The site on this archaeal pyridoxamine 5'-phosphate oxidase N-terminal domain-containing protein posed a problem of mixed chemistry. It consisted mostly of loops, with acidic and basic side chains lying close to aromatic ones, so an antibody Fv had to cover nonpolar surface while accommodating charges of both signs. All structures and changes in binding described here were computed, and none was confirmed by measurement.

Target sequence: MCRFATSSRTGEPHVVPVSYVWQEGLVYVVTDYKTRKLRNLRENPHAAILVDRPSTRPGILISGPVQLIEKGEEYRNIYNMFHKRLSWVRGDPWKEGEAPFVKMTPSFKASWGLGR

Starting Fv: VH: EVQLQESGPSLVKPSQTLSLTCSVTGDSITSGSLSWIRKFPGNKLEYMGYIGIGFFFDYHPSLKSRISITRDTSKNQHYLQLSSVTTEDTATYYCANHDLKYWGEGTLVTVSA VL: DIVLTQSPATLSVTPGDSVSLSCRASQSVSDYLHWYQQKSHESPRLLIKYASTLVSGIPSRFSGSGSGTDFTLSINSVETEDFGMYFCQQSYDEIDTFGGGTKLEIK

Predicted complex (target, then binder):
């Protein structure tokens, strides 16, 4: 689970918890079609994620441009990654076309607290 | 192609709970997301609410205290419950997918004493 | 709630006429405005999504335009199968809303 930040075309910020998968230098998030974050990404295809541990204080901030993946072989590969790694996906599966994936290409990374 | 079908009672008494089922069939899918819409006499459409993937729900504010939308993905079914109904809840009830492209046939529910 | 006001309420035309149906939003919905047709005893049928995108399988005589608060559905050369109710719907806010509808009927 991470914090996922998007903004509207005019810069209004929006931050919510999401499930994510990190694979081969890319960040994947699943969202629902009827969310503010998806509307924001259609208007402004940039996002940031924050991954932290409340009890130990290390954190990782990653941001970059976003691409929406809604169908095809790439969709199915991403879905398989989510299905394999996340129990809630296995418990409540869905089909291609019912939810979009967000693919973020990191262009900025920061971290802190890694020696604690 | 996706097919949706509403089922449930056509007549409900005031103060009771209206319960409807939406069955999803065809080339679909254990659909994780679905909308409920109703059409009142006089052709007014109202978006009642939405259940999405994961833990996402969104209900019409005027219905929040009375509505529940749930699903059973193993049966490819979604459920609408609307409690404490009045005659003003008389309408044709539809289920539809997330972008409202695929609609069920609709089921008329009359609330009458 | 975002209120969608459709006009006219009823439009009487002869097959072959070209018509325009209006939908006005109480606040901007950007291009998150969609158009539906509903014939008697049928479910709504999506015609236009995102103001101007024609849905696959819908005849090209249907088109949509507008953004923000003012939207138009146009039917070029109405056919007999086009008579029925037309609704607009916004998906900009968390809860969708529909317009009151325009009845397209034969003159």
């Amino acid at each position: 689970m991470c914090r996922f930040a998007t903004s509207s075309r005019t810069g209004e910020p929006h931050v919510v918890p999401v499930s994510y998968v990190w694979q081969e230098g890319l960040v994947y998030v699943v969202t629902d079609y009827k969310t503010r974050k998806l509307r924001n990404l259609r208007e402004n295809p940039h996002a940031a994620i924050l991954v932290d541990r409340p009890s130990t204080r290390p954190g990782i901030l990653i941001s970059g441009p976003v691409q929406l993946i809604e169908k095809g072989e790439e969709y199915r590969n991403i879905y398989n990654m989510f299905h394999k790694r996340l129990s809630w996906v296995r418990g409540d599966p869905w089909k291609e076309g019912e939810a979009p994936f967000v693919k973020m290409t990191p262009s900025f990374k920061a971290s802190w607290g890694l020696g604690r | 192609e996706v097919q949706l079908q509403e089922s449930g009672p056509s007549l409900v008494k005031p103060s009771q709970t209206l319960s409807l089922t939406c069955s999803v069939t065809g080339d679909s899918i254990t659909s994780g997301s679905l909308s409920w819409i109703r059409k009142f006499p006089g052709n007014k459409l109202e978006y009642m609410g939405y259940i999405g993937i994961g833990f996402f729900f969104d209900y019409h504010p005027s219905l929040k205290s009375r509505i529940s939308i749930t699903r059973d993905t193993s049966k490819n079914q979604h459920y609408l419950q609307l409690s404490s109904v009045t005659t003003e809840d008389t309408a044709t009830y539809y289920c539809a997918n997330h972008d409202l492209k695929y609609w069920g046939e609709g089921t008329l529910v009359t609330v009458s004493a | 709630d975002i209120v969608l006001t459709q006009s006219p309420a009823t439009l009487s035309v002869t097959p072959g006429d070209s018509v325009s149906l209006s939908c006005r939003a109480s606040q901007s919905v950007s291009d998150y405005l969609h158009w539906y047709q509903q014939k008697s005893h049928e479910s709504p049928r999506l015609l236009i999504k995102y103001a101007s995108t024609l849905v696959s399988g819908i005849p090209s005589r249907f088109s949509g335009s507008g953004s923000g608060t003012d939207f138009t559905l146009s039917i070029n050369s109405v056919e007999t199968e086009d008579f029925g109710m037309y609704f607009c719907q916004q998906s900009y806010d968390e809860i969708d809303t529909f317009g009151g509808g325009t009845k397209l009927e034969i003159k």

Numbering is sequential along each chain, not by an antibody scheme. Binder residues are labelled heavy-chain or light-chain, and all others belong to the target. Each step was made on, and compared with, the current lead, which at first was the starting Fv.

## Step 1

In CDR-H2, heavy-chain I53R was predicted to weaken binding greatly. The isoleucine had rested against target W94 and A99 while its backbone hydrogen-bonded to D32. With arginine, the complex could not be modelled reliably. A long, charged side chain probably fitted poorly in this nonpolar spot, despite the acids nearby. The swap was dropped.

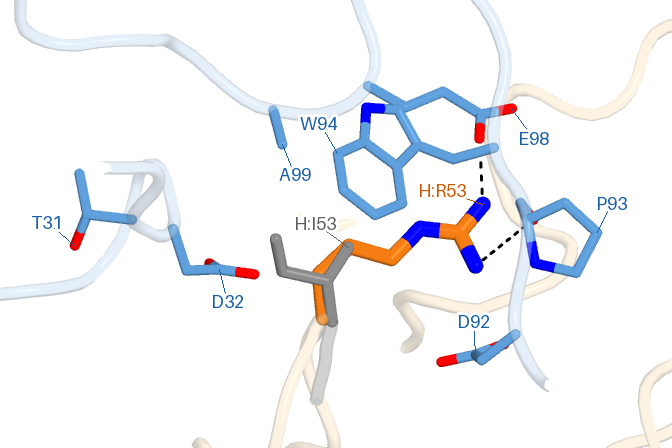
Heavy-chain I53R near target D32, W94 and A99, with the old side chain gray, the new one orange and target residues blue. Each close-up shows one of several predicted models, with close polar atoms joined by dashes; a bond that most other predictions lack is treated as absent in the text.

## Step 2

Heavy-chain I53N + F56N was modelled as about as effective a binder as the current lead. Heavy-chain N53 kept the backbone bond to target D32 and the contact with W94, but lost A99. Heavy-chain N56 met target D32 and T35 and hydrogen-bonded to K37, whereas phenylalanine had only grazed D32. Elsewhere, light-chain E94 engaged target T35 and the R36 backbone, while heavy-chain Y50 lost its hold on D32. Gains and losses may have cancelled, and the pair was not kept.

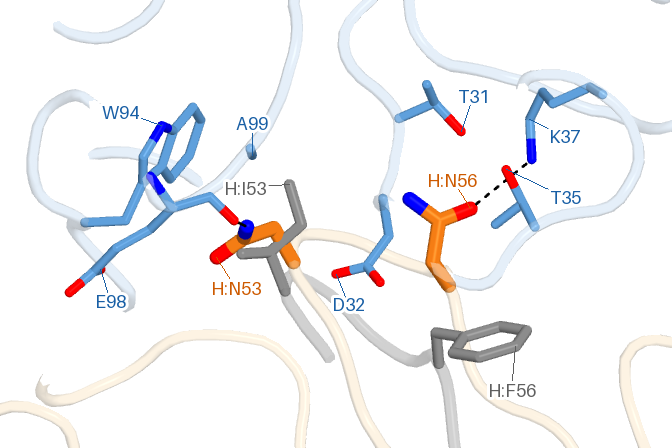
Heavy-chain I53N + F56N with target D32, T35, K37, W94 and A99.

## Step 3

Heavy-chain I29W + T30V was expected to leave affinity essentially intact. Both CDR-H1 residues had only brushed target K95 and E98. Tryptophan did the same, and valine brushed only E98. At this rim, the added hydrophobic surface apparently found little to cover. The current lead was unchanged.

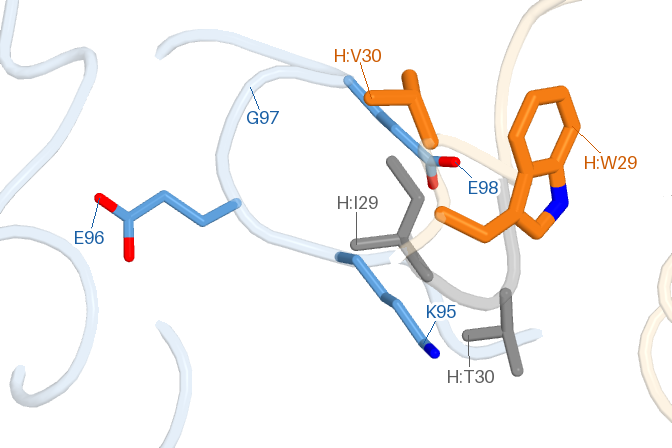
Heavy-chain I29W + T30V near target K95 and E98, with the old binder laid onto the new pose.

## Step 4

Predicted binding after light-chain Y32L + Y92F was weaker, and the pair was rejected. Both tyrosines had lain against target R39, the second also forming a backbone hydrogen bond to it. The variant had no dependable pose. A less polar setting may have suited the arginine poorly, but the two effects could not be separated.

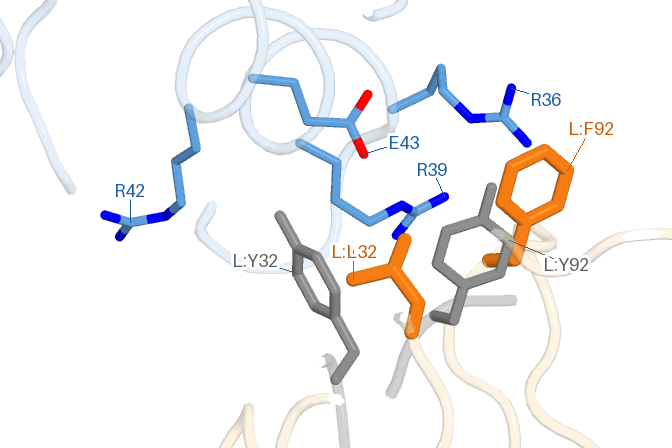
Light-chain Y32L + Y92F beside target R39 and E43.

## Step 5

At the edges of the interface, heavy-chain T30D + light-chain D93R weakened predicted binding and was discarded. The threonine had been in marginal contact with target K95 and E98, and the aspartate with R39. No trustworthy pose emerged. Like charges may have been responsible, since the swaps put an acid near target E98 and an arginine near R39.

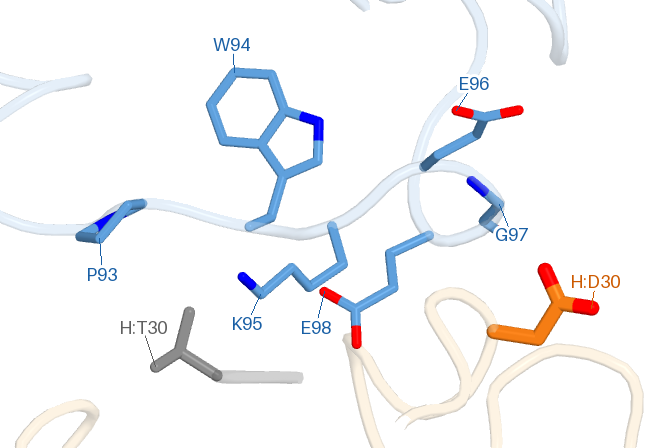
Heavy-chain T30D near target K95 and E98, with the variant laid onto the earlier design's pose.

## Step 6

Heavy-chain S33F + light-chain S30Y was computed to be a much weaker binder and was not retained. The heavy-chain serine had skimmed target D32 and E98, and the light-chain serine E43. The variant could not be placed with confidence. One or both rings may have been too large, since light contact does not guarantee spare room.

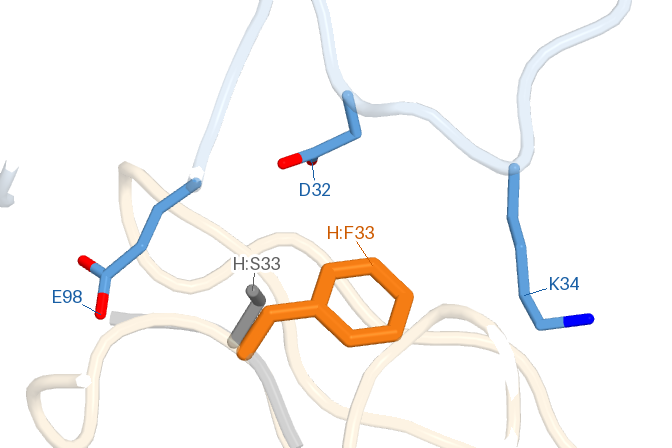
Heavy-chain S33F among target D32, K34 and E98.

## Step 7

Heavy-chain S31T + Y50N was expected to lower affinity sharply. The serine had hydrogen-bonded to target E98, and the tyrosine had bonded to D32 while lying against D32 and K34. No reliable pose remained. Asparagine has neither the reach nor the ring of tyrosine, making it the likelier cause, although threonine's extra methyl could have contributed. Neither swap was kept.

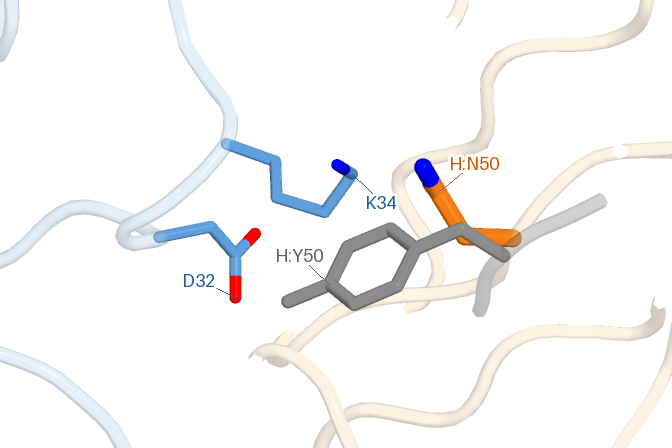
Heavy-chain Y50N beside target D32 and K34.

## Step 8

Modelled binding after heavy-chain H98R + light-chain Y92D was stronger, and this variant became the current lead. In CDR-H3, histidine had contacted target Y33, and arginine extended that contact to K34. In CDR-L3, aspartate formed a salt bridge with target R39, which the tyrosine had held by packing and a backbone bond. Heavy-chain I29 and I53 also gained contacts with target G97 and E98, respectively. Charge pairing and wider coverage were both plausible contributors.

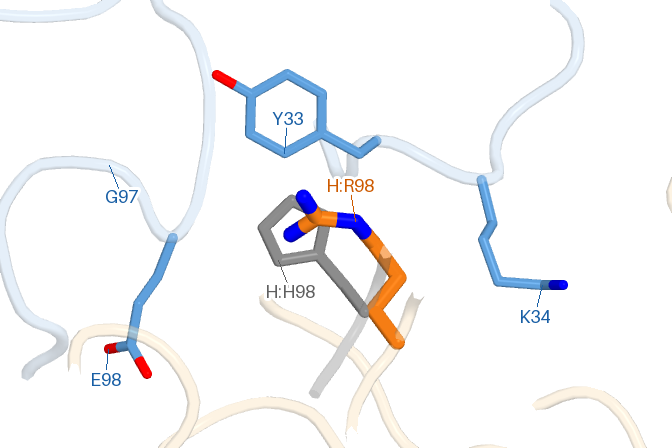
Heavy-chain H98R with target Y33, K34, G97 and E98.

## Step 9

Across CDR-H1 and CDR-L3, heavy-chain G32V + light-chain D96E was predicted to strengthen binding. Valine preserved glycine's backbone hydrogen bond to target E98 and added side-chain contact with W94 and E98. Glutamate maintained the salt bridge to target K34, and heavy-chain I53 traded packing with E98 for packing with D32. The valine probably filled space beside the tryptophan, though the longer acid may also have helped. Both swaps entered the current lead.

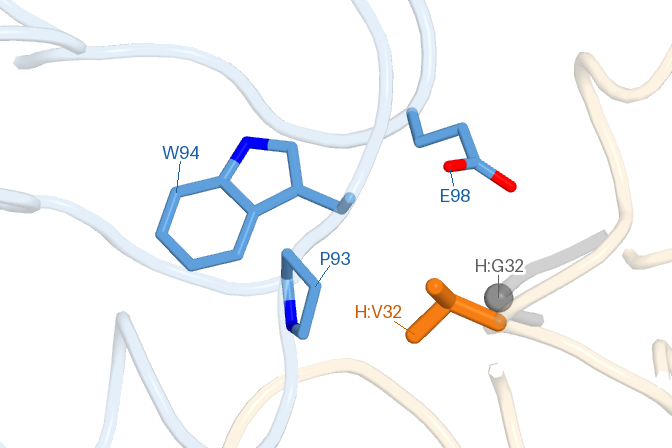
Heavy-chain G32V next to target P93, W94 and E98.

## Step 10

As a variant of the current lead, heavy-chain G54H + R98Y was a weaker predicted binder and was set aside. Histidine settled against target W88, which glycine had scarcely reached. Tyrosine covered target Y33 and K34 as arginine had, and light-chain Y32 gained a hydrogen bond to E43. These contacts did not explain the decline.

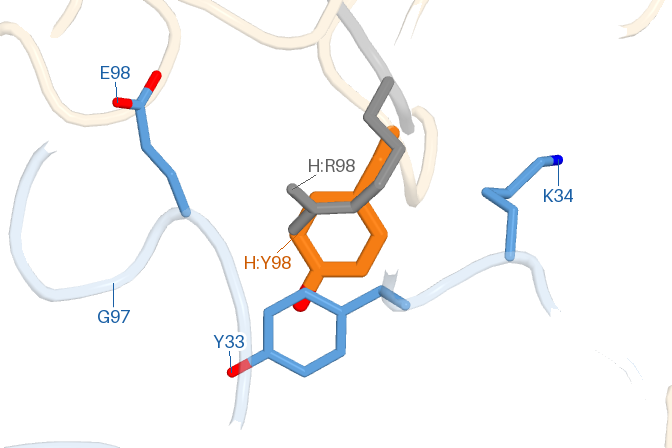
Heavy-chain R98Y with target Y33, K34, G97 and E98.

## Step 11

Heavy-chain G54A was expected to raise affinity, and it was carried into the current lead. Glycine had made only glancing contact with target W88 and D92, whereas the new methyl group sat against W88. Heavy-chain I53 lost its packing with target D32. Because this swap was made alone, the gain could be assigned to it, probably through covering the tryptophan with little added bulk. Alanine may also have stiffened CDR-H2.

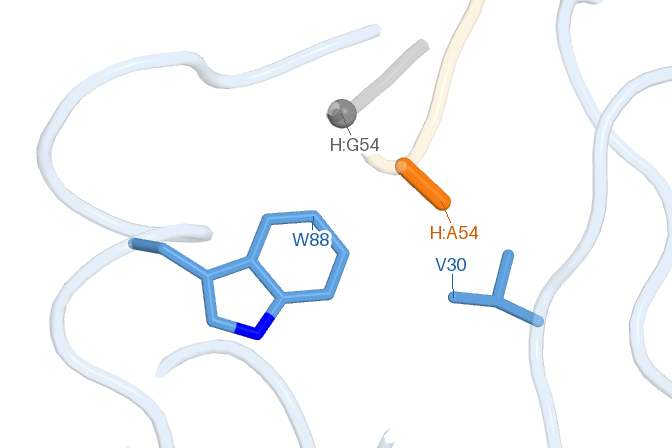
Heavy-chain G54A near target V30 and W88.

## Step 12

Computed binding after light-chain Y32F was about the same. In the current lead, the tyrosine both lay against target R39 and hydrogen-bonded to it, but phenylalanine made no persistent target contact. Heavy-chain T73 meanwhile gained a hydrogen bond to target D92. The hydroxyl thus appeared dispensable, perhaps because light-chain D92 already paired with the arginine. The swap was not adopted.

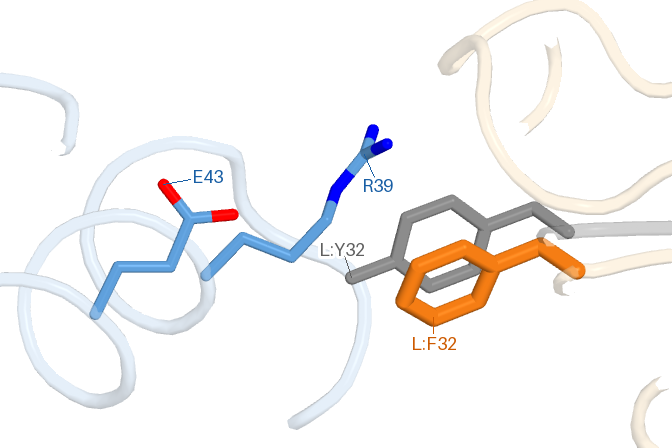
Light-chain Y32F beside target R39 and E43.

## Step 13

Within CDR-H2, heavy-chain Y50F + I53L markedly weakened predicted binding and was rejected. The tyrosine had supplied a hydrogen bond to target D32, and the isoleucine had fitted against W94 and A99. Although both swaps were conservative, the pose became uncertain. The missing hydroxyl, the shifted branch point or both could have been responsible.

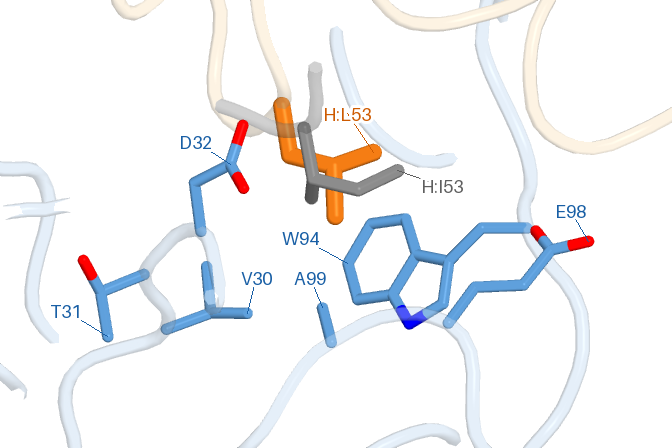
Heavy-chain I53L among target V30, D32, W94 and A99.

## Step 14

Heavy-chain G52L + I53L was modelled as a far weaker binder, leaving the current lead in place. The glycine had just touched target D32, next to the backbone bond made by heavy-chain I53. No credible pose was obtained. A side chain at heavy-chain position 52 may have crowded D32, but I53L was shared with the previous step and could itself have caused both losses.

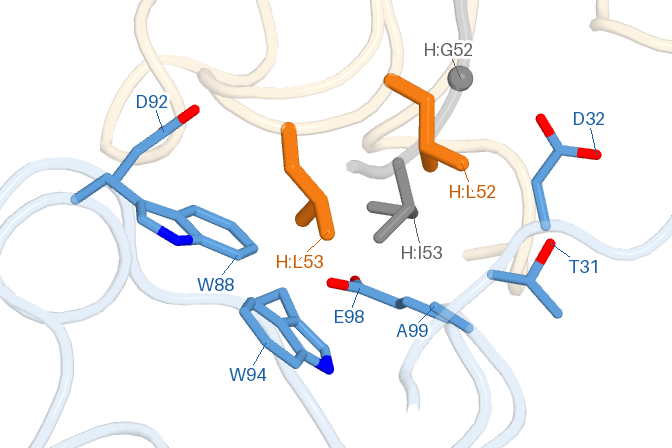
Heavy-chain G52L + I53L with target D32, W88, W94 and A99.

## Step 15

Heavy-chain G52K + F55I was expected to reduce affinity severely and was dropped. The glycine had lain at the edge of target D32, and the phenylalanine against W88. Lysine could in principle have paired with the aspartate, yet the variant had no well-defined pose. The loop may have needed glycine's small size or flexibility, or the aromatic ring against W88.

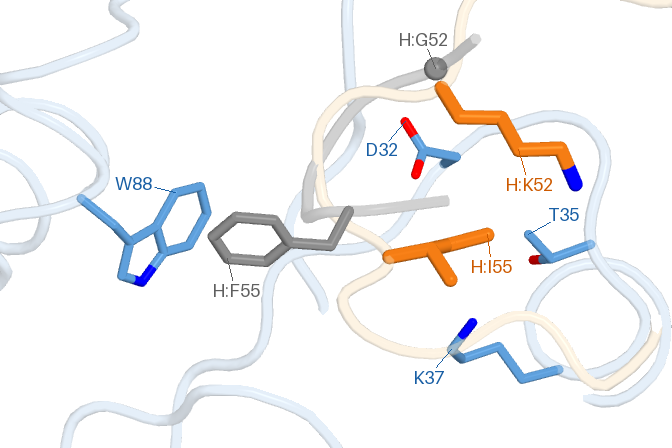
Heavy-chain G52K + F55I near target D32, K37 and W88.

## Step 16

Predicted binding after heavy-chain R98F + light-chain E96W was much weaker. Phenylalanine kept arginine's contact with target Y33 but lost K34, and tryptophan merely leaned on K34 where glutamate had formed a salt bridge. Heavy-chain D58 took up a salt bridge to that lysine, and heavy-chain I53 gained contacts with target V30 and D32, without rescuing the variant. Two rings probably suited the lysine's surroundings less well than the charged residues had. The pair was discarded.

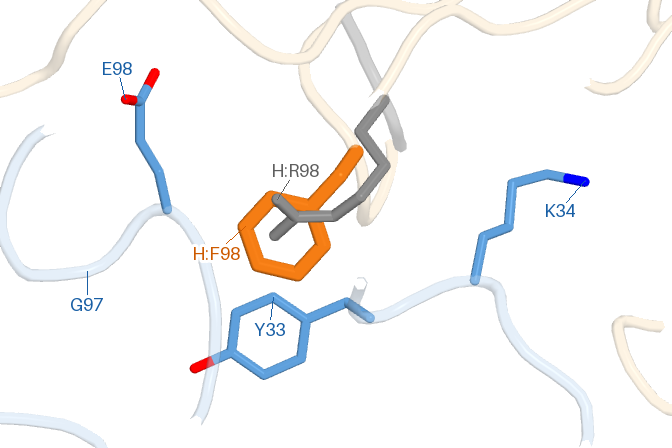
Heavy-chain R98F with target Y33, K34, G97 and E98.

## Step 17

In CDR-H2, heavy-chain I53S + F55Q was computed to weaken binding substantially and was not kept. Serine retained the backbone bond to target D32 and added hydrogen bonds to D32 and the E98 backbone, but gave up W94 and A99. Glutamine still touched target W88. Heavy-chain A54 gained target V30 and T31, while heavy-chain V32 lost its backbone bond to E98 and heavy-chain F56 its contact with K34. The new polar bonds apparently did not repay the lost nonpolar packing.

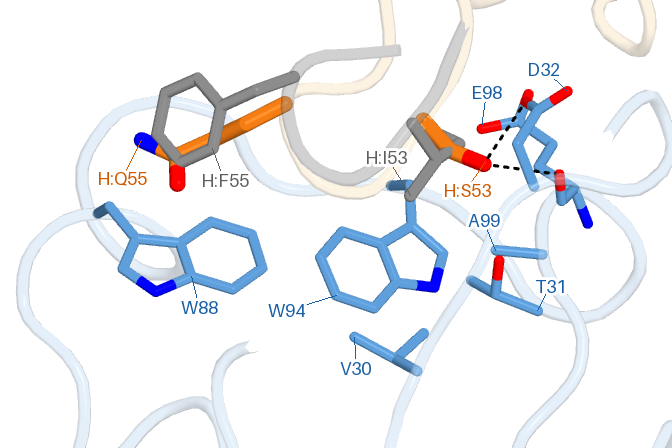
Heavy-chain I53S + F55Q with target D32, W88, W94, E98 and A99.

## Step 18

Heavy-chain F55W + light-chain E96V was predicted to be a weaker binder than the current lead and was rejected. Tryptophan lay against target W88 as phenylalanine had, whereas valine hardly reached K34 and could not form the salt bridge. Losing that charge pair was the simplest explanation, consistent with step 16, although the larger ring was not tested alone.

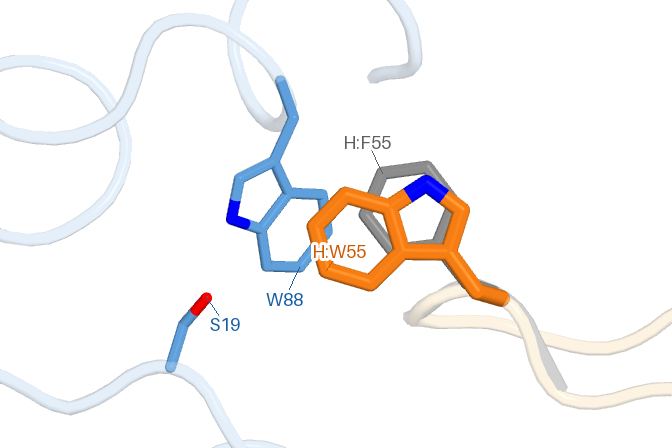
Heavy-chain F55W near target S19 and W88.

## The final design

The best design overall came from step 11. It carried heavy-chain G32V + G54A + H98R and light-chain Y92D + D96E. Its interface was modelled with confidence, and its predicted binding was far stronger than that of the starting Fv.

Final Fv: VH: EVQLQESGPSLVKPSQTLSLTCSVTGDSITSVSLSWIRKFPGNKLEYMGYIGIAFFFDYHPSLKSRISITRDTSKNQHYLQLSSVTTEDTATYYCANRDLKYWGEGTLVTVSA VL: DIVLTQSPATLSVTPGDSVSLSCRASQSVSDYLHWYQQKSHESPRLLIKYASTLVSGIPSRFSGSGSGTDFTLSINSVETEDFGMYFCQQSDDEIETFGGGTKLEIK

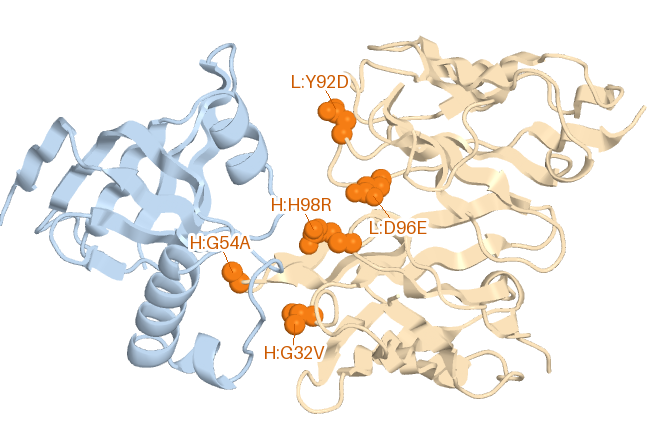
The final complex, with the target pale blue, the binder pale orange and side chains that differ from the start as orange spheres.

## What the predictions favored

The predictions favored acids opposite the target's basic residues, with light-chain D92 facing R39 and light-chain E96 facing K34. Heavy-chain R71 supplied the reverse pairing with target D92, and heavy-chain R98 covered Y33 and K34. Heavy-chain Y50 offered target D32 both a ring and a hydroxyl, with heavy-chain F56 and Y47 adding contacts around K34. Backbone hydrogen bonds ran from heavy-chain S31 and V32 to target E98, and from heavy-chain I53 to D32.

Against the target's tryptophans, the models favored closely fitting nonpolar side chains: heavy-chain V32 and I53 at W94, and heavy-chain A54 and F55 at W88. Extra hydrophobic bulk at the CDR-H1 rim brought no predicted gain, and the light-chain Y32 hydroxyl was optional.

Arginine at heavy-chain position 53 was strongly disfavored, although asparagine was tolerated alongside heavy-chain F56N. The remaining cautions came from paired swaps and were less certain. The predictions argued against removing the acid at light-chain position 96, placing like charges near the target's own, enlarging heavy-chain G52 or S33, replacing heavy-chain Y50 or F55, and putting leucine or serine at heavy-chain position 53 or phenylalanine or tyrosine at position 98.